The target is a PilZ domain-containing protein from Uliginosibacterium.

Target sequence: MLVQLMEVGDIPKDTGGAEKRSSARKRVHWRMLILLNAGEKKPGYVVDVSEGGMQLQSIHSFPTGSVLDVAVFVPDARKAGSYLPTRFQCKVAYQVLKGSEVVLGVAFVGAEDEALQRLRAAMNMS

Starting nanobody, numbered sequentially along the chain: QVQLVESGGGLVQAGGSLRLSCAASGSDFKPAFMGWYRQAPGKQREVVATSNLVGNTYYADSVKGRFTISRDNDKNTVDLQMNNLKPEDTADYYCRAEELRSPDEFDDYWGQGTQVTVSS

Structure prediction before any mutation:
Amino acid sequence: MLVQLMEVGDIPKDTGGAEKRSSARKRVHWRMLILLNAGEKKPGYVVDVSEGGMQLQSIHSFPTGSVLDVAVFVPDARKAGSYLPTRFQCKVAYQVLKGSEVVLGVAFVGAEDEALQRLRAAMNMS
Amino acid sequence: QVQLVESGGGLVQAGGSLRLSCAASGSDFKPAFMGWYRQAPGKQREVVATSNLVGNTYYADSVKGRFTISRDNDKNTVDLQMNNLKPEDTADYYCRAEELRSPDEFDDYWGQGTQVTVSS
């Protein structure tokens, strides 16, 4: 059973303008690293992604409210089979144990415009 | 392509202060970690301080409370403020940056070093 991220971007469509809201969540399986101090890296996967956050699958837990430095290997929409290391600053909103693994629901609290553009491009890939 | 350039080393009396600076050249360089390492004569290179993008820092026990690392992610610079210097801090100080290529491959970049000499 997959744990779904509590999605901030799941806002009902009730705008007075023609602006299109961000897409819902997309299920993915992208490699990622949680970058700790002193060069330590904890590997895992992104299993769900939206414009506002993601779900990370790892064997390591982190307290709710922790801010993580996460490198996601986002598929390159311009070059099939390649990946772009893409950095996100992520706040842990919740975590759920699944056997020997942890699913971390995280919200983006920092990312460069280029990172968000890569994310959007990869989310639109079929 | 990527070069790290240190500055700020020199001779200082014990109890004094020194600020080291390191700048990374090159566009699109987004290191996972930047930090300072040192190597005294006859010893192995050791970590002094590191910083990641979210401001998590690491300090060796021998420098805690005396040294402060600061990182500017927009300029790709990392500075080391060294206060209350001791003769034991005498070493070549090296800037290091680590960049991720893939989940399993990392490129290390090292500066050429800057000498710090603390006289008693």
């Amino acid at each position: 059973m997959l744990v779904q991220l509590m999605e901030v971007g799941d806002i009902p469509k009730d705008t007075g303008g023609a602006e299109k809201r961000s897409s819902a969540r997309k299920r993915v399986h992208w490699r990622m690293l949680i970058l700790l101090n002193a060069g330590e890296k904890k590997p895992g996967y992104v299993v769900d992604v939206s414009e506002g956050g993601m779900q990370l699958q790892s064997i390591h837990s982190f307290p709710t409210g922790s801010v993580l430095d996460v490198a996601v290997f986002v598929p390159d929409a311009r070059k099939a089979g390649s990946y772009l290391p893409t950095r996100f600053q992520c706040k842990v909103a919740y975590q759920v144990l699944k056997g020997s693994e942890v699913v971390l629901g995280v919200a983006f609290v920092g990312a460069e415009d280029e990172a968000l553009q890569r994310l959007r491009a990869a989310m639109n890939m079929s | 392509q990527v070069q790290l350039v240190e500055s700020g080393g020199g001779l200082v009396q014990a109890g004094g202060s020194l600020r080291l600076s390191c700048a990374a050249s090159g566009s699109d360089f987004k290191p996972a970690f930047m930090g300072w390492y040192r190597q005294a004569p006859g010893k192995q290179r050791e970590v002094v301080a590191t910083s990641n993008l979210v401001g998590n820092t690491y300090y060796a026990d021998s420098v805690k409370g005396r040294f402060t690392i600061s990182r500017d992610n927009d300029k790709n610079t990392v500075d080391l403020q060294m206060n209350n210097l001791k003769p034991e801090d005498t070493a070549d100080y090296y800037c290091r940056a680590e960049e991720l290529r893939s989940p399993d491959e990392f490129d290390d970049y090292w500066g050429q070093g800057t000498q710090v000499t603390v006289s008693s």

None of these binders has been made or assayed; structures and outcomes alike are computed predictions.

Should the swaps asparagine 52 to alanine (CDR2) and proline 103 to lysine (CDR3) be adopted, the target is predicted to be held far more weakly. Originally, Asn52 hydrogen-bonds to the backbone of target Leu35, and Pro103 rests against target Arg31 and Phe73. The variant cannot be placed reliably. Losing that bond or bringing lysine near arginine could each be responsible. The starting nanobody remains the template, the best design so far, on which further swaps are made.

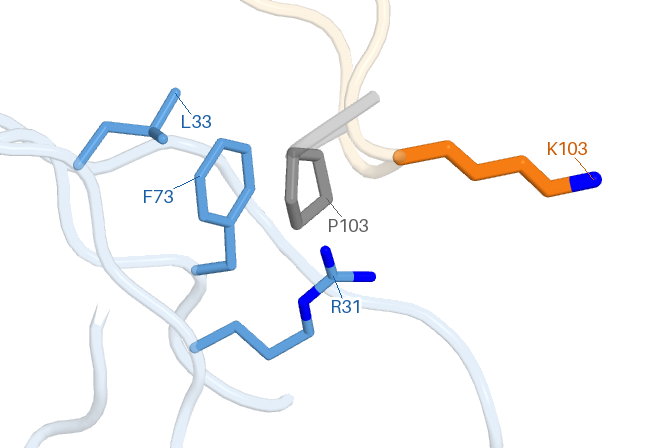
Proline 103 to lysine, overlaid on the earlier pose, with the old side chain gray, the new orange, and target Arg31, Leu33 and Phe73 blue. Only one of the repeated predictions is pictured each time, with dashes for its possible hydrogen bonds; only those that persist from model to model count as bonds in the text.

Leucine 100 to proline with aspartate 104 to glutamate, both in CDR3 — predicted binding: better. Leu100 lies against target Leu33, Leu35 and Lys41, whereas Pro100 meets Leu35 and Ala71. Glu104 preserves the salt bridge to target Arg31. Proline may stiffen the loop favorably, though this design cannot separate the swaps. Both enter the template.

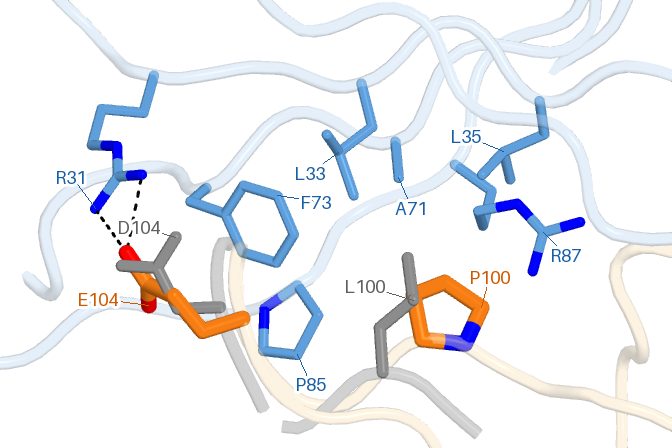
Leucine 100 to proline and aspartate 104 to glutamate, near target Arg31, Leu35 and Ala71.

The binder bearing valine 54 to histidine, in CDR2, is expected to engage the target less tightly than the template does. Valine touches target Val67, Asp69 and Gln89; histidine keeps only the latter two, and two hydrogen bonds disappear elsewhere. The larger, more polar ring probably fits poorly beside Val67.

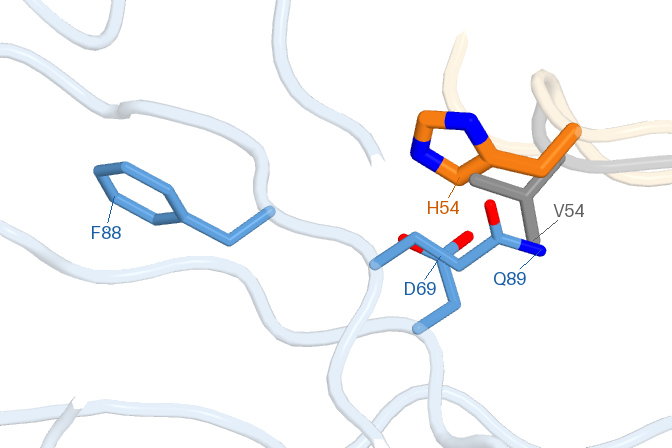
Valine 54 to histidine, superimposed in the new pose, with target Asp69, Phe88 and Gln89.

Should asparagine 52 to tyrosine (CDR2) and glutamate 99 to arginine (CDR3) be adopted, predicted binding falls sharply. In the template, Asn52 grazes target Leu35 through Asn37, and Glu99 grazes target Arg87. No dependable complex emerges, so crowding by tyrosine and repulsion between arginines remain conjectures.

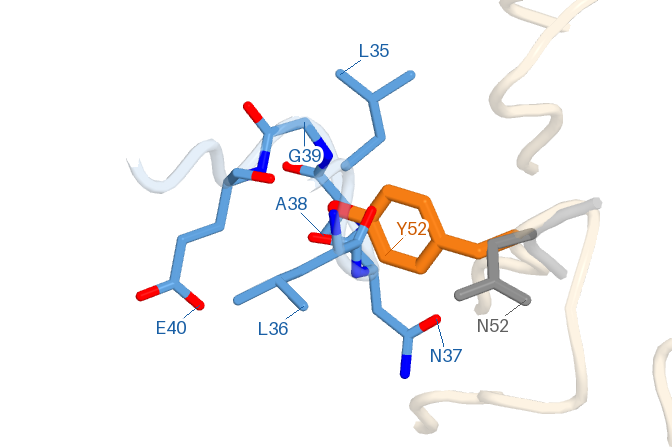
Asparagine 52 to tyrosine, overlaid on the earlier pose, beside target Leu35 through Glu40.

Leucine 53 to aspartate (CDR2) with proline 103 to valine (CDR3) — prediction: far worse. Leu53 rests on target Asp69 and Gln89. Asp53 gains a salt bridge to target Arg87 but sits close to the like charge of Asp69. Val103 keeps proline's partners and adds target Leu33. Repulsion, a looser loop or both may outweigh these gains.

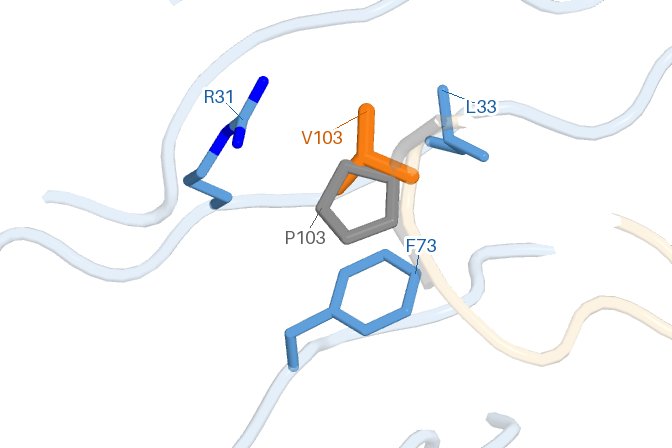
Proline 103 to valine, with target Arg31, Leu33 and Phe73.

The binder bearing alanine 32 to leucine, in CDR1, is modelled as binding less tightly than the template. Alanine nestles against target Leu35, while leucine only brushes target Arg87, and binder Thr50 loses its hold on target Ala38. The extra bulk seems to shift the binder without improving the packing.

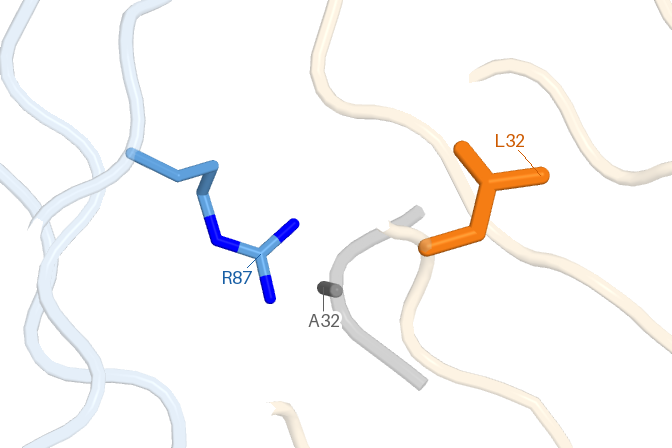
Alanine 32 to leucine, superimposed in the new pose, near target Arg87.

Should threonine 50 to serine (CDR2) and proline 100 to aspartate (CDR3) be adopted, a much weaker hold is expected. Thr50 hydrogen-bonds to the backbone of target Ala38, and Pro100 covers target Leu35 and Ala71. The variant has no trustworthy placement. Burying a charge on that nonpolar patch is plausibly costly, although serine may contribute.

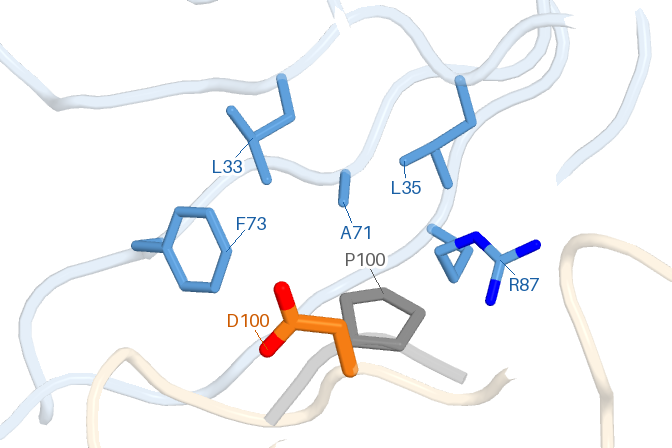
Proline 100 to aspartate, overlaid on the earlier pose, near target Leu35, Ala71 and Phe73.

Asparagine 52 to phenylalanine with asparagine 56 to threonine, both in CDR2 — computed outcome: far worse. Asn52 skims target Leu35 through Asn37, and Asn56 skims target Asn37 and Val67. The new contacts cannot be assigned with confidence. An aromatic ring may lack room against this stretch of backbone, but its effect is not isolated.

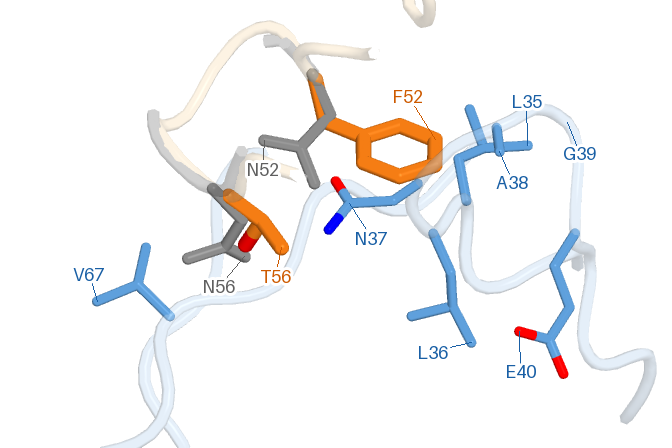
Asparagine 52 to phenylalanine and asparagine 56 to threonine, overlaid on the earlier pose, near target Leu35, Asn37 and Val67.

The binder bearing proline 103 to asparagine, in CDR3, is predicted to engage less tightly than the template. Both side chains contact target Arg31 and Phe73, while some CDR1 and CDR2 contacts rearrange. Since the local partners persist, proline's advantage may lie in its constrained backbone or the fit of its ring.

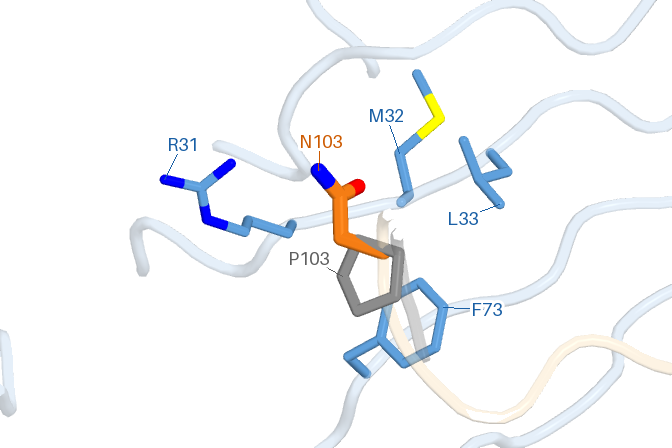
Proline 103 to asparagine, with target Arg31, Leu33 and Phe73.

Should valine 54 to glutamate (CDR2) and serine 102 to proline (CDR3) be adopted, modelled binding becomes far weaker. Val54 sits against target Val67, Asp69 and Gln89, and Ser102 lightly touches target Leu33 and Phe73. The variant finds no convincing orientation. Glutamate could repel Asp69, and another proline could distort CDR3.

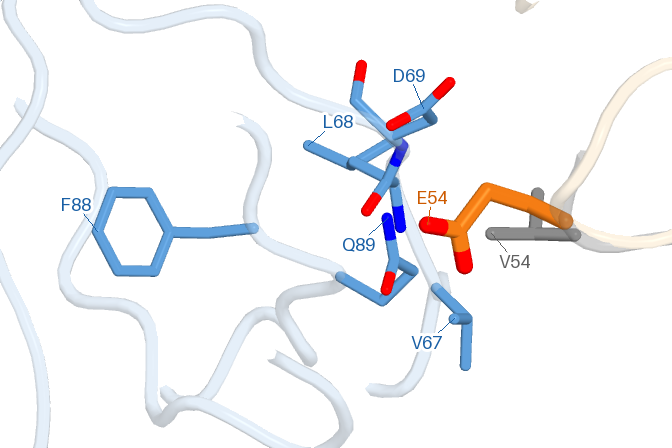
Valine 54 to glutamate, overlaid on the earlier pose, near target Val67, Asp69 and Gln89.

Aspartate 28 to isoleucine, in CDR1 — predicted binding: far better. Neither side chain makes lasting contact with the target. Elsewhere, binder Phe33 gains contact with target Lys41, while binder Ala32 and Thr50 loosen from target Leu35 and Ala38, respectively. These changes do not explain so large a gain; an effect on the shape of CDR1 is possible. Ile28 joins Pro100 and Glu104 in the template.

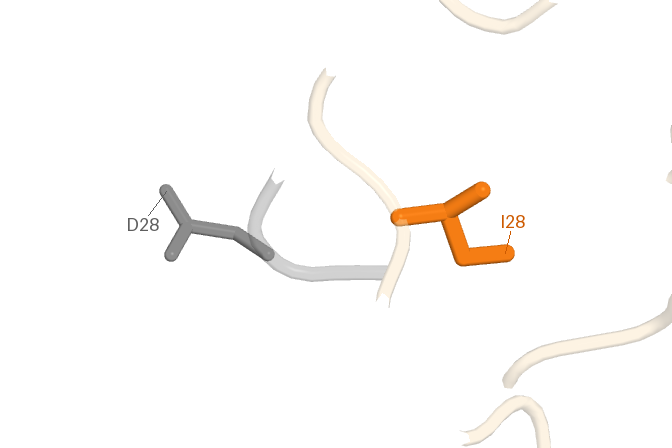
Aspartate 28 to isoleucine, with no target residue near enough to draw.

The binder bearing phenylalanine 33 to aspartate, in CDR1, is expected to engage less tightly than this template. The ring spans target Leu35, Asn37, Ala38 and Lys41. Aspartate keeps Asn37 and hydrogen-bonds to the backbone of target Ala38 and Gly39, but the template's salt bridge from Glu99 to target Arg87 disappears. The new hydrogen bonds apparently cannot replace broad aromatic packing.

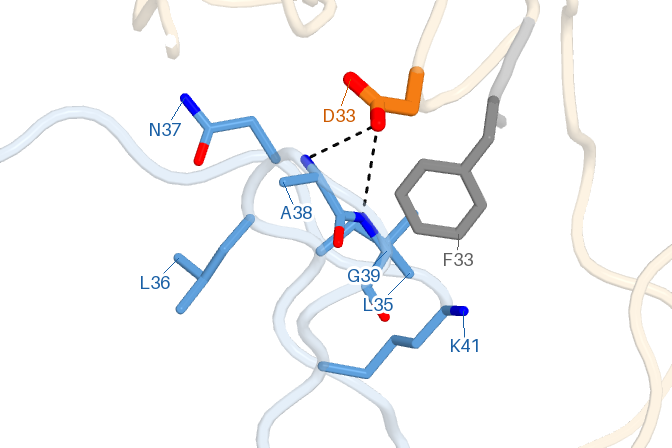
Phenylalanine 33 to aspartate, with target Leu35 through Gly39 and Lys41.

Should proline 103 to glycine be adopted in CDR3, the target is predicted to be held far more weakly. The ring that meets target Arg31 and Phe73 is removed, and no reliable complex results. Glycine gives up both side-chain contact and backbone restraint, which may be why it costs more than asparagine does on the earlier template.

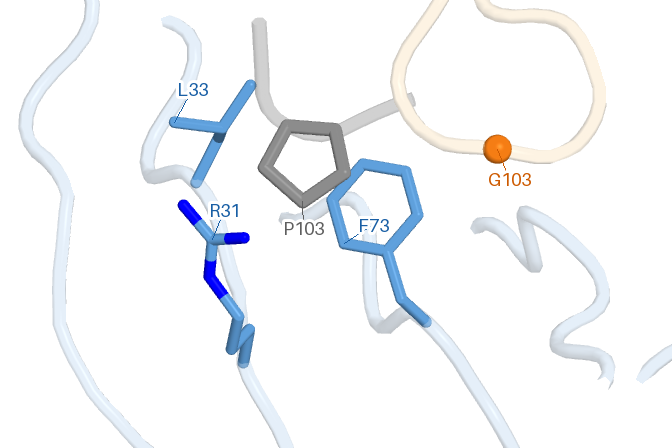
Proline 103 to glycine, overlaid on the earlier pose, near target Arg31, Leu33 and Phe73.

Alanine 32 to glycine (CDR1) with glutamate 98 to tryptophan (CDR3) — prediction: far worse. Position 32 makes only glancing contact either way. Trp98 trades a salt bridge with target Lys41 for contact with target Leu35 and Gly39, while binder Phe33 loses Leu35 and Lys41. Tryptophan may displace Phe33 as well as removing a charge pair, and glycine may loosen CDR1.

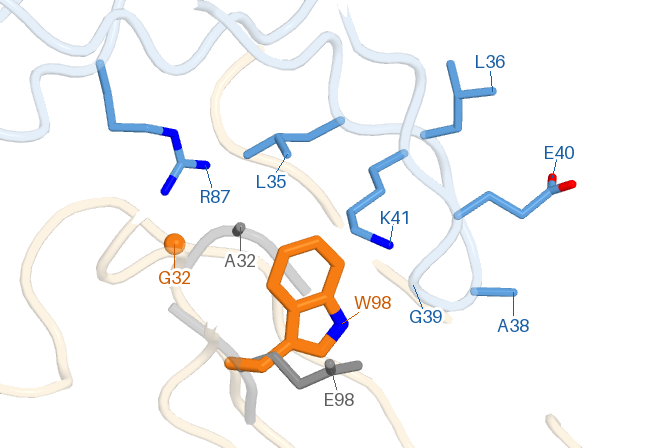
Glutamate 98 to tryptophan and alanine 32 to glycine, near target Leu35, Gly39, Lys41 and Arg87.

The binder bearing threonine 50 to aspartate (CDR2) and serine 102 to asparagine (CDR3) is computed to engage about as tightly as the template. Thr50 now only brushes target Asn37 and Ala38, whereas Asp50 settles against Asn37. Position 102 stays in marginal contact with target Phe73. Both sites appear peripheral, and neither swap is carried forward.

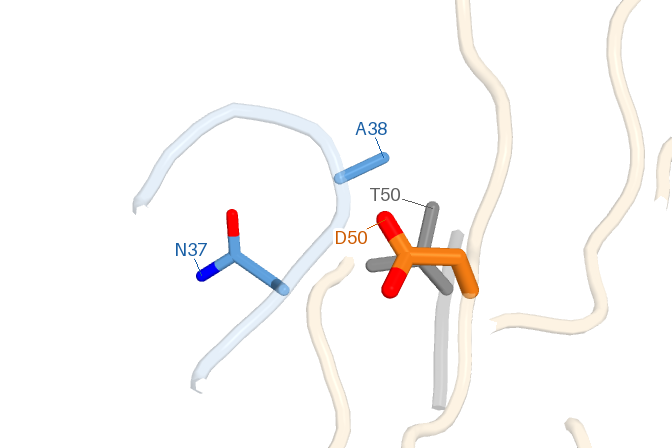
Threonine 50 to aspartate, with target Asn37 and Ala38.

Should proline 100 to leucine be adopted, restoring the original CDR3 residue, much weaker binding is expected. Proline sits on target Ala71; leucine instead reaches target Leu33, Lys41 and Phe73. Binder Leu53 loses target Asp69 and Gln89, and binder Glu99 loses its bridge to target Arg87. With Glu104 retained, this design isolates the value of Pro100, which probably helps position other contacts.

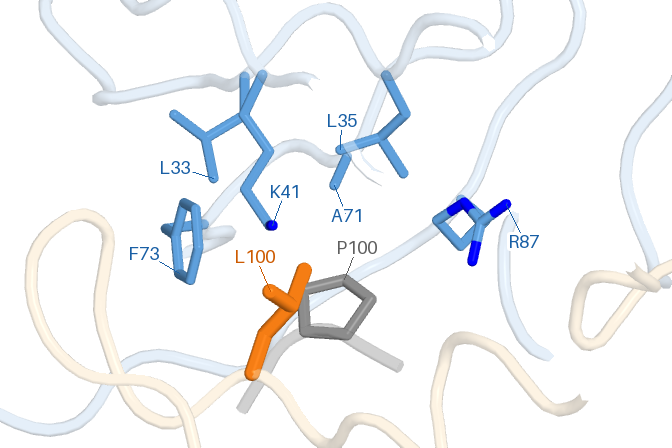
Proline 100 to leucine, with target Leu33, Lys41, Ala71 and Phe73.

The binder bearing arginine 101 to proline, in CDR3, is predicted to engage far less tightly than the template. Arg101 only grazes target Phe73 and Pro85, and the variant's placement is uncertain. Such light contacts do not explain the loss; proline may be incompatible with the backbone shape needed here.

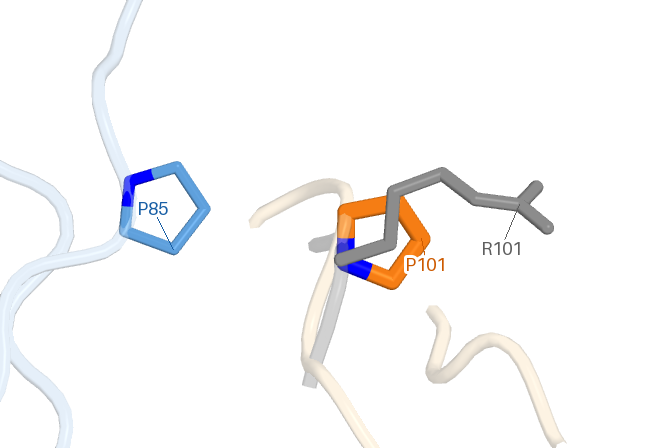
Arginine 101 to proline, overlaid on the earlier pose, near target Pro85.

The best design overall combines aspartate 28 to isoleucine, leucine 100 to proline and aspartate 104 to glutamate. It is predicted to bind far better than the starting nanobody, through a confidently modelled interface.

Final sequence: QVQLVESGGGLVQAGGSLRLSCAASGSIFKPAFMGWYRQAPGKQREVVATSNLVGNTYYADSVKGRFTISRDNDKNTVDLQMNNLKPEDTADYYCRAEEPRSPEEFDDYWGQGTQVTVSS

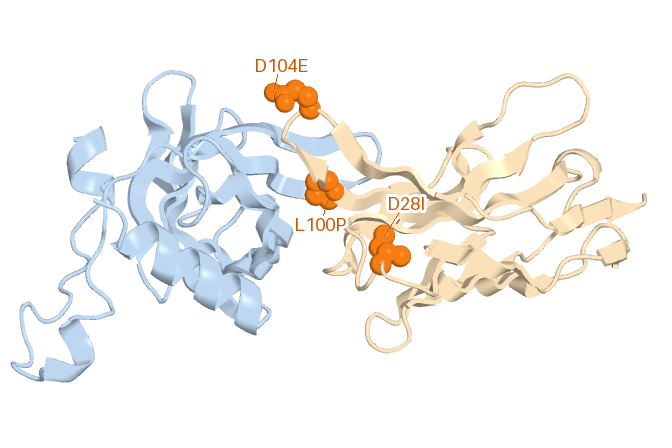
The final complex, with the target pale blue, the binder pale orange, and side chains that differ from the start as orange spheres.

Against this target, the predictions favor nonpolar packing on the exposed strands, accompanied by complementary charges. The clearest preferences are for binder Pro100 on target Ala71, binder Pro103 on target Arg31 and Phe73, an aromatic Phe33 across target Leu35 and Lys41, and a compact Val54 beside target Val67. In CDR1, alanine is preferred to leucine at 32, and isoleucine strongly to aspartate at 28, despite making no steady contact.

The favored binder also pairs Glu98, Glu99 and Glu104 with target Lys41, Arg87 and Arg31, respectively, bonds a small polar Asn52 to the target backbone, and rests Leu53 on target Asp69 and Gln89, although no single swap isolates these positions. Paired swaps suggest avoiding acids at binder positions 53, 54 and 100, and bulky rings at 52 and 98. Proline's predicted benefit depends on its position: it is best kept at 100 and 103 and avoided at 101.